Mutating a nanobody against an acyl-CoA thioesterase

The target is an acyl-CoA thioesterase from Pseudobutyrivibrio: MSEELMEMLAESLNANEFVKYNHIVMDDIELTGATAHIDIVPETLNVLGIAHGGAHFTLADTCAGYTARADGRQYVTQQSNYYFLKGAKSGRITAKGKVVKRTRKFCIIDVEVTDDNGELVSKGTFDYYCVADHQ

The starting nanobody, numbered sequentially like the target: QVQLQESGGGLVQAGGSLRLSCAASGSTFRILEMGWYRQAPGKQRELLASINRLGAIYYADSVKDRFTISRDNAKNTVYLQINSLKPEDTAVYYCNSILKLGPDSTETYWGQGTQVTVSS

Predicted complex (target, then binder):
């Protein structure tokens, strides 16, 4: 990945108020996959005291979206199928994206979210539609 | 061969300011995160601030209102502006970096440190 593309993605990320509002931190972006995390705080919990399903989903969608954008193209989320597998009460949850398929028109990205013990807490697949060939 | 070089330390009066710099140089690498730590004699090294490649910033509560971290990615350099200095800020200030050296190679590097001395 070029230095210029990384700077453009970082600028896009820093302009994303929804990512900031959800306490999401992007750790790295690579063509093969991105990594991001949430450090759990009260605002990220549901009424049962575990990480909100929306926090899992938003973390995963952000991670997968920047995995797709690592090729320098613009994308929007087209669809997703997602599973919430284990509650997380505290600590860090970490999303890791993996490219399943990359074509001229779309990307399919798998995401796994793990807790501090490395145990899977949620997972899903995201389809991204390419809306522009450059950033 | 990757090297981190701190600069900008020195002697300053209480209430003064310094700007510390840390430049990464050497072989092909990508900076994932850079951070500033300090260590006073007889104390543990403490994290003060960090900034990752994507712009996420952390500050320790003890310095949040007085210190500002920034970066220049083109120069592989991170800066720490340290204001309103107190004698208690006297320490060796270290730069730390997490570097990606290749597809499966991530390593943590430390600089040699720069002395900051704050006189009362």
């Amino acid at each position: 990945m070029s230095e210029e593309l990384m700077e453009m993605l970082a600028e896009s990320l820093n302009a994303n108020e929804f990512v900031k509002y959800n306490h999401i931190v992007m750790d790295d972006i690579e063509l093969t996959g991105a990594t991001a995390h949430i450090d759990i705080v009260p605002e990220t919990l549901n009424v049962l005291g575990i990480a909100h399903g929306g926090a899992h989903f938003t973390l995963a969608d952000t991670c997968a979206g920047y995995t797709a954008r690592a090729d320098g193209r613009q994308y929007v989320t087209q669809q997703s199928n997602y599973y919430f597998l284990k509650g997380a009460k505290s600590g860090r949850i970490t999303a890791k994206g993996k490219v399943v398929k990359r074509t001229r028109k779309f990307c399919i990205i798998d995401v796994e979210v793990t807790d501090d013990n490395g145990e899977l807490v949620s997972k899903g697949t995201f389809d991204y539609y390419c809306v522009a060939d450059h950033q | 061969q990757v090297q981190l070089q701190e600069s900008g330390g020195g002697l300053v009066q209480a209430g003064g300011s310094l700007r510390l710099s840390c430049a990464a140089s050497g072989s092909t690498f990508r900076i994932l995160e850079m951070g500033w730590y300090r260590q006073a004699p007889g104390k543990q090294r403490e994290l003060l601030a960090s900034i990752n490649r994507l712009g996420a910033i952390y500050y320790a509560d003890s310095v949040k209102d007085r210190f500002t971290i920034s970066r220049d990615n083109a120069k592989n350099t991170v800066y720490l502006q340290i204001n309103s200095l107190k004698p208690e800020d006297t320490a060796v200030y270290y730069c730390n970096s997490i570097l990606k050296l290749g597809p499966d190679s991530t390593e943590t590097y430390w600089g040699q440190g720069t002395q900051v001395t704050v006189s009362s």

All structures and binding effects described here are inferred by computation, not observed in experiments.

1. Leu54→Gln, in the nanobody's CDR2, brings a large predicted loss, and the starting sequence remains the working design. Leucine rests against target Ala10, Leu13, Met26, Asp28 and Ile29, a mostly hydrophobic patch where helix meets strand. With glutamine, no reliable binding pose emerges, probably because a polar amide gives up water there with little in return.

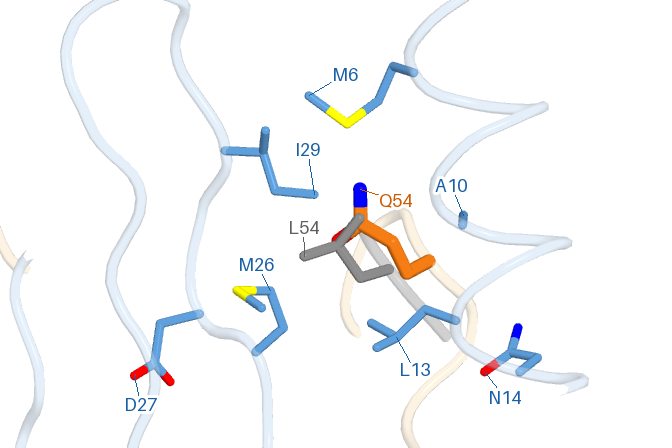
Leu54→Gln overlaid on the earlier pose near target Ala10, Leu13, Met26 and Ile29, with the old side chain gray, the new one orange and target residues blue. Only one of the repeated predictions is pictured each time, with dashes for its possible hydrogen bonds; a bond that most other predictions lack is treated as absent in the text.

2. Arg30→Gly, Arg53→Ser, Leu54→Trp and Lys100→Arg together are expected to hurt greatly and are discarded. In the working design, Arg30 of CDR1 forms salt bridges with target Asp28 and Glu30, and Lys100 of CDR3 with Glu30. Arg53 of CDR2 pairs with target Glu3 and leans on Met6. The candidate, whose placement is uncertain, removes positive charge and puts a bulky ring at the hydrophobic patch, but these effects cannot be separated.

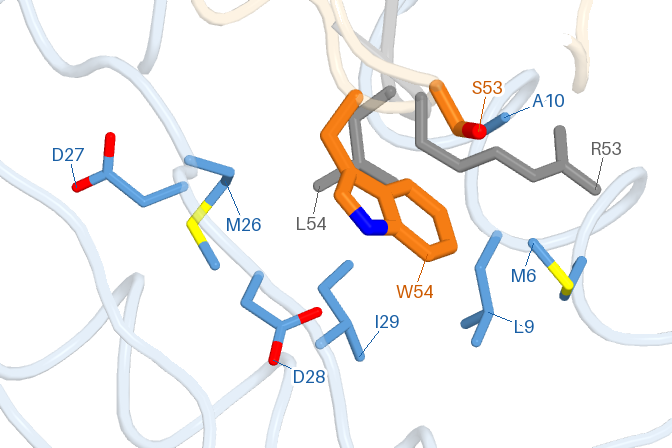
Leu54→Trp and Arg53→Ser, with target Met6, Ala10, Met26 and Ile29.

3. Asn52→Ile, in CDR2, is set aside after a large predicted loss. Asparagine hydrogen-bonds to the backbone of target Met26, in a strand. An isoleucine side chain cannot make that bond, which may be why the candidate has no dependable pose.

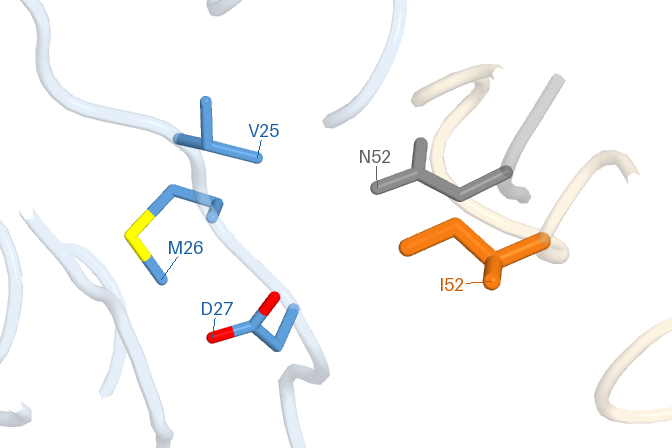
Asn52→Ile beside target Val25, Met26 and Asp27.

4. Lys100→Val is expected to hurt, so lysine stays. The salt bridge to target Glu30 disappears, and the short, neutral valine only grazes Asp28 and Glu30. The nanobody's Arg53 also switches from target Glu3 to Asp28. This acidic stretch appears to prefer a long, positively charged partner.

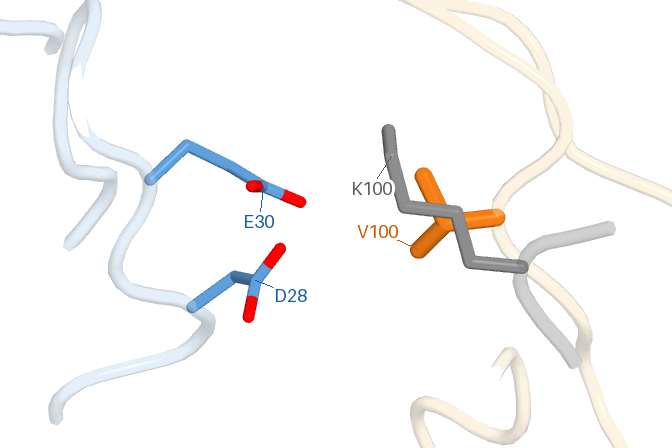
Lys100→Val with target Asp28 and Glu30.

5. Phe29→Tyr, in CDR1, yields a predicted gain and becomes part of the working design. The mutation adds a hydroxyl to the ring, but neither residue touches the target consistently, so the contacts leave the gain unexplained.

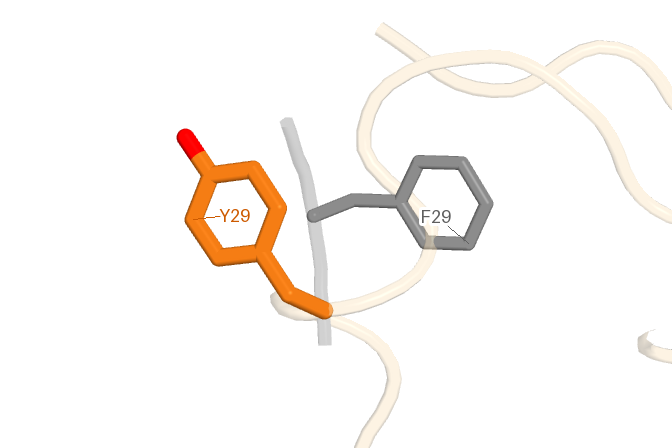
Phe29→Tyr, with no target residue near enough to draw.

6. Thr106→Lys, in CDR3, leaves predicted binding essentially unchanged and is not adopted. Neither side chain has a lasting contact with the target. Extra positive charge seems to offer little without an acidic partner in reach.

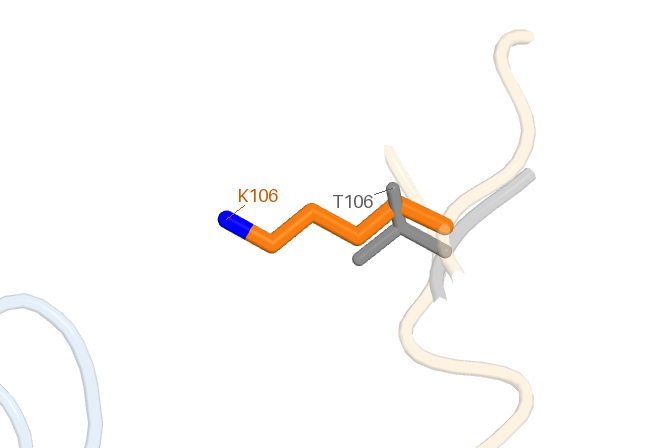
Thr106→Lys, with no target residue close enough to show.

7. Combining Asn52→His, Arg53→Gln, Leu54→Ile and Asp104→Glu produces a large predicted loss, and none is kept. In the current working design, Asn52 bonds to the backbone of target Met26, Arg53 pairs with Asp28, and Leu54's patch includes Met6. Asp104 of CDR3 forms a salt bridge with target Lys96. All these nanobody residues change at once and no clear pose results, so the cause cannot be narrowed down.

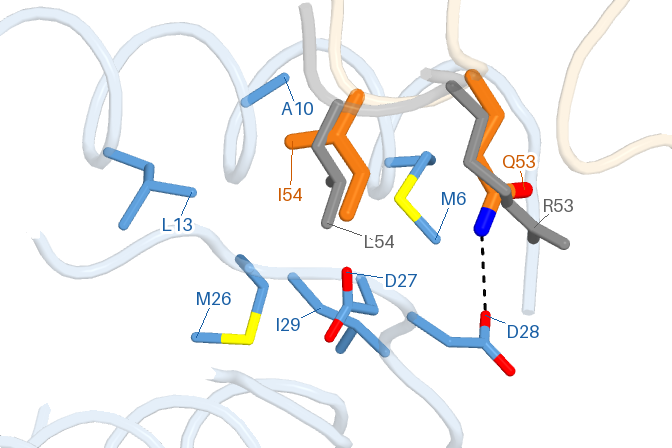
Leu54→Ile and Arg53→Gln, with target Met6, Leu13, Met26 and Asp28.

8. Leu32→His, Arg53→Trp, Leu54→Thr and Ala56→Phe are jointly expected to hurt badly, leaving the working design as it is. Leu32 of CDR1 lies against target Asp28, while Ala56 of CDR2 just brushes Val25. The candidate cannot be placed with confidence. Threonine may cover the hydrophobic patch poorly, or the new rings may crowd the target strand, but neither idea is tested separately.

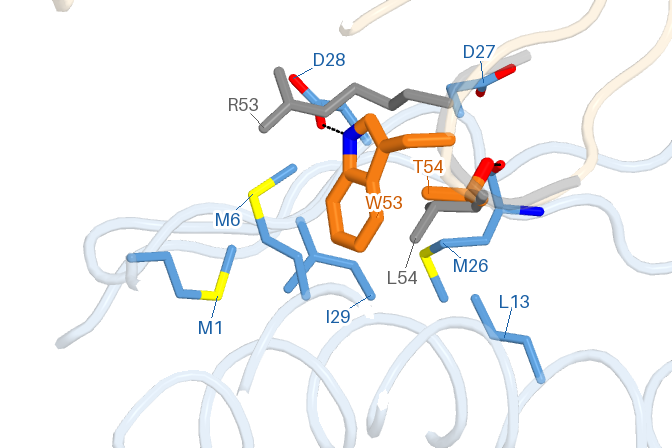
Leu54→Thr and Arg53→Trp, with target Met6, Leu13, Met26 and Asp28.

9. Lys100→His gives a large predicted loss and is rejected. Lysine here bridges target Asp28 and Glu30 and also packs against the latter, whereas the histidine candidate lacks a credible pose. Histidine is shorter and mostly uncharged at neutral pH, so, like valine, it probably cannot serve these carboxylates. The contacts do not show why it fares worse than valine.

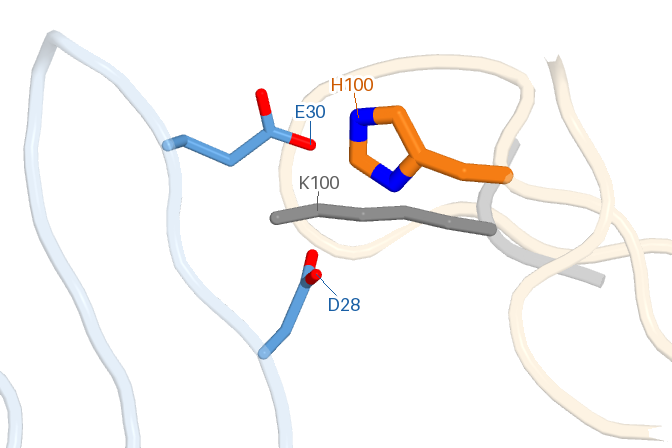
Lys100→His near target Asp28 and Glu30.

10. Leu32→Tyr is expected to hurt severely, and leucine is retained. Leucine sits against target Asp28, which also receives salt bridges from the nanobody. A larger, rigid ring could crowd that arrangement, although without a trustworthy pose this remains a conjecture.

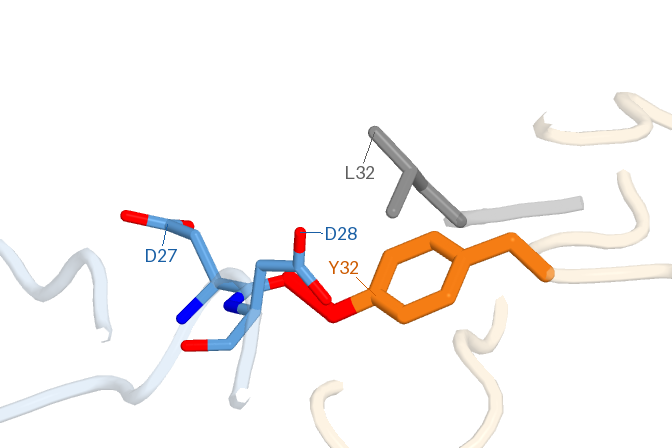
Leu32→Tyr beside target Asp27 and Asp28.

11. Thr28→Ile, in CDR1, is expected to help and joins the working design. Neither side chain holds a contact with the target, but the neighbors change. Nanobody Tyr29 now hydrogen-bonds to target Glu30, while Arg30 packs against target Met6 and bonds to the backbone of Ile29. In exchange, nanobody Lys100 stops packing against target Glu30, and Asp104 loses its bridge to target Lys96. The benefit is plausibly indirect, arising from how CDR1 sits.

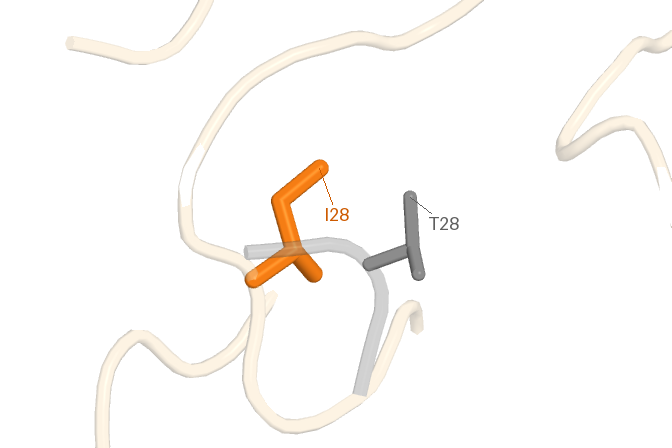
Thr28→Ile, with no target residue within drawing range.

12. Tyr29→Phe, a return to the original residue, results in a predicted loss, so tyrosine stays. Removing the hydroxyl removes the hydrogen bond to target Glu30. Nanobody Arg30 also lets go of target Met6 and the Ile29 backbone, and Arg53 loses a salt bridge with target Glu3. With Ile28 present in the nanobody, the hydroxyl seems to help anchor the loop.

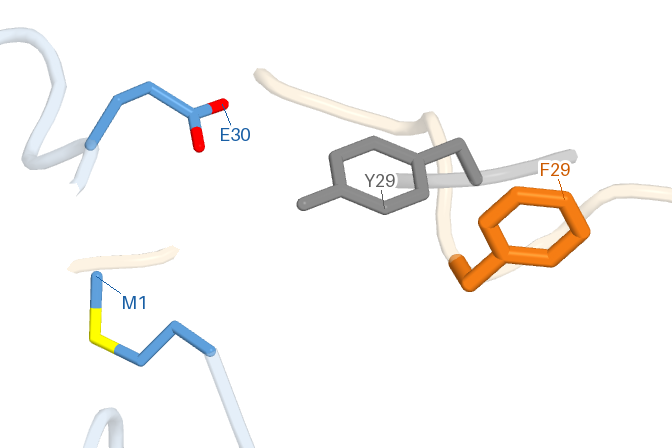
Tyr29→Phe with target Met1 and Glu30.

13. Ser105→Asp, in CDR3, is expected to hurt and is dropped. Neither residue engages the target steadily. Salt bridges form from nanobody Arg53 to target Asp28 and from nanobody Asp104 to target Lys96. However, nanobody Tyr29 loses target Glu30, and Arg30 loses target Met6 and Asp28. The new bridges apparently fail to make up for the weakened CDR1 contacts.

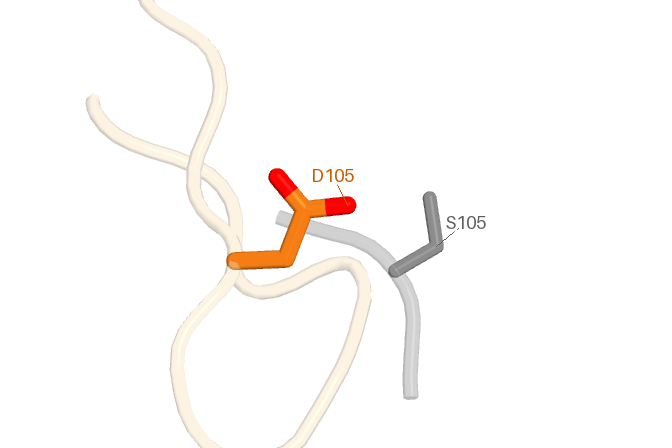
Ser105→Asp with the old nanobody overlaid on the new pose and no target residue near enough to draw.

14. Tyr29→Phe, Leu32→Phe, Leu54→Val and Pro103→Thr together cause a large predicted loss and are not carried forward. The original residues supply the hydrogen bond to target Glu30, packing on Asp28, cover for the hydrophobic patch and, from CDR3, a glancing touch on Glu30. No convincing pose remains. Tyr29→Phe is already unfavorable alone, but the share of the other mutations is unknown.

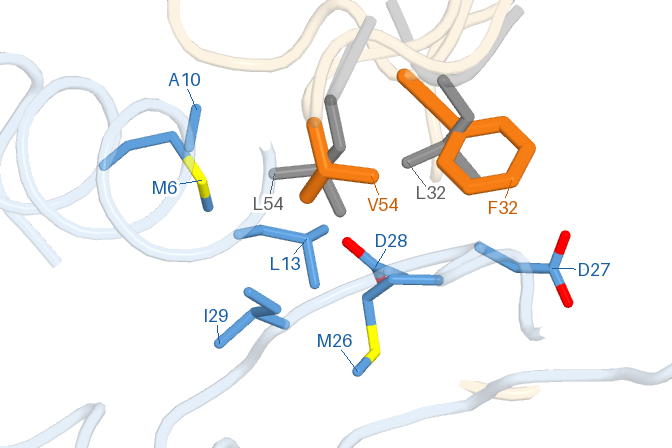
Leu54→Val and Leu32→Phe, with target Leu13, Met26, Asp28 and Ile29.

15. Tyr29→Trp leads to a predicted loss, and the working design keeps tyrosine. Tryptophan does not reproduce the hydrogen bond to target Glu30, and the pose shifts. Nanobody Arg30 loses target Met6, Asp28 and the Ile29 backbone, although Asp104 regains target Lys96. Taken with phenylalanine, this suggests that an aromatic ring is insufficient without a suitably placed hydroxyl.

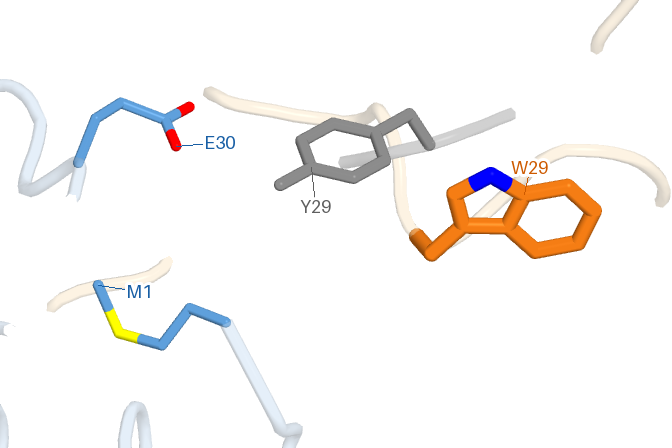
Tyr29→Trp with target Met1 and Glu30.

16. Leu54→Gly is expected to hurt greatly and is abandoned. Glycine has no side chain to lay against target Met6, Ala10, Leu13, Met26, Asp28 and Ile29, and the pose becomes unreliable. As with glutamine, the likely problem is the loss of hydrophobic packing.

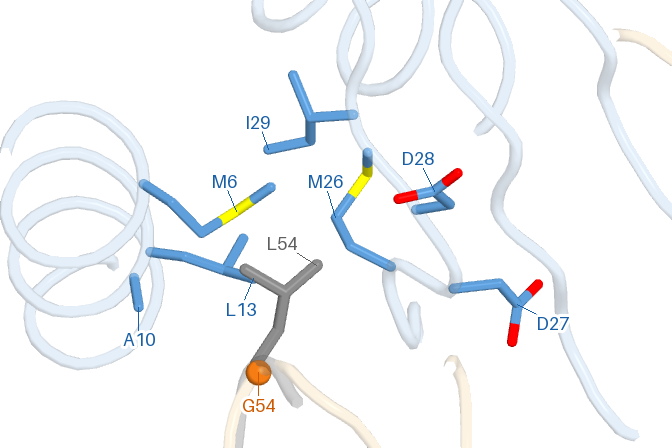
Leu54→Gly overlaid on the earlier pose, with target Met6, Ala10, Leu13, Met26 and Ile29.

17. Met34→Arg, Arg53→Leu, Leu54→Phe and Leu99→Ile together deliver a predicted gain, and all enter the working design. Phe54 keeps leucine's contacts, extends to target Asp27 and makes a backbone hydrogen bond with target Asn14. Nanobody position 53 gives up salt bridges to target Glu3 and Glu7 and its packing on Met6, and now only skims Asp27 and Asp28. Nanobody Arg30 also leaves target Met6. Positions 34 in CDR1 and 99 in CDR3 have no persistent target contact before or after. Fuller coverage of the patch by phenylalanine is a plausible explanation, but no candidate isolates it.

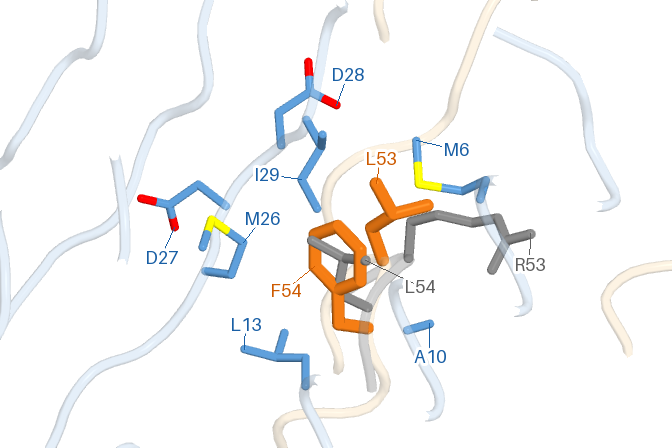
Leu54→Phe and Arg53→Leu, with target Met6, Ala10, Leu13, Met26, Asp27 and Ile29.

The best design carries Thr28→Ile, Phe29→Tyr, Met34→Arg, Arg53→Leu, Leu54→Phe and Leu99→Ile, with a confidently modelled interface and a large predicted gain over the start: QVQLQESGGGLVQAGGSLRLSCAASGSIYRILERGWYRQAPGKQRELLASINLFGAIYYADSVKDRFTISRDNAKNTVYLQINSLKPEDTAVYYCNSIIKLGPDSTETYWGQGTQVTVSS

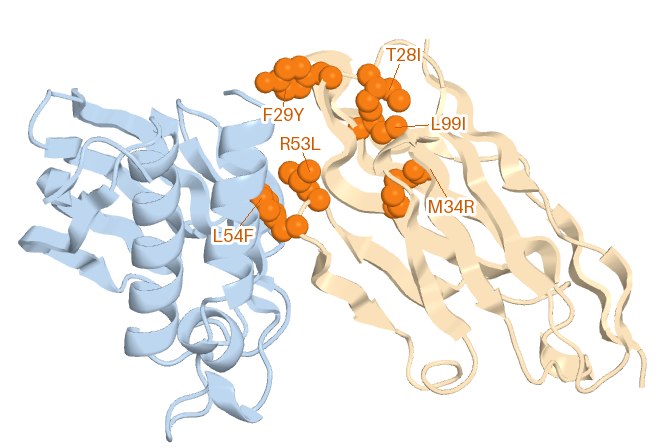
The final complex, with the target pale blue, the nanobody pale orange and side chains that differ from the start as orange spheres.

Against this target, the predictions favor hydrophobic packing alongside polar contacts to an acidic strand. Nanobody position 54 needs a substantial nonpolar side chain for target Met6, Ala10, Leu13, Met26 and Ile29. Leucine serves, and phenylalanine appears in the best design, while glutamine and glycine are strongly disfavored. Tryptophan, isoleucine, threonine and valine occur there only in losing combinations, so their own effects are uncertain.

Target Asp28 and Glu30 are best met by the long, positive side chains of nanobody Arg30 and Lys100, with Tyr29 adding a hydroxyl, apparently aided by Ile28. Nanobody Asn52 supplies a hydrogen bond to the target's Met26 backbone, and Leu32 fits against target Asp28. The salt bridges of nanobody Arg53 are dispensable, at least in the final combination. On the nanobody, the predictions argue against valine or histidine at 100, isoleucine at 52, tyrosine at 32, phenylalanine or tryptophan at 29, and aspartate at 105.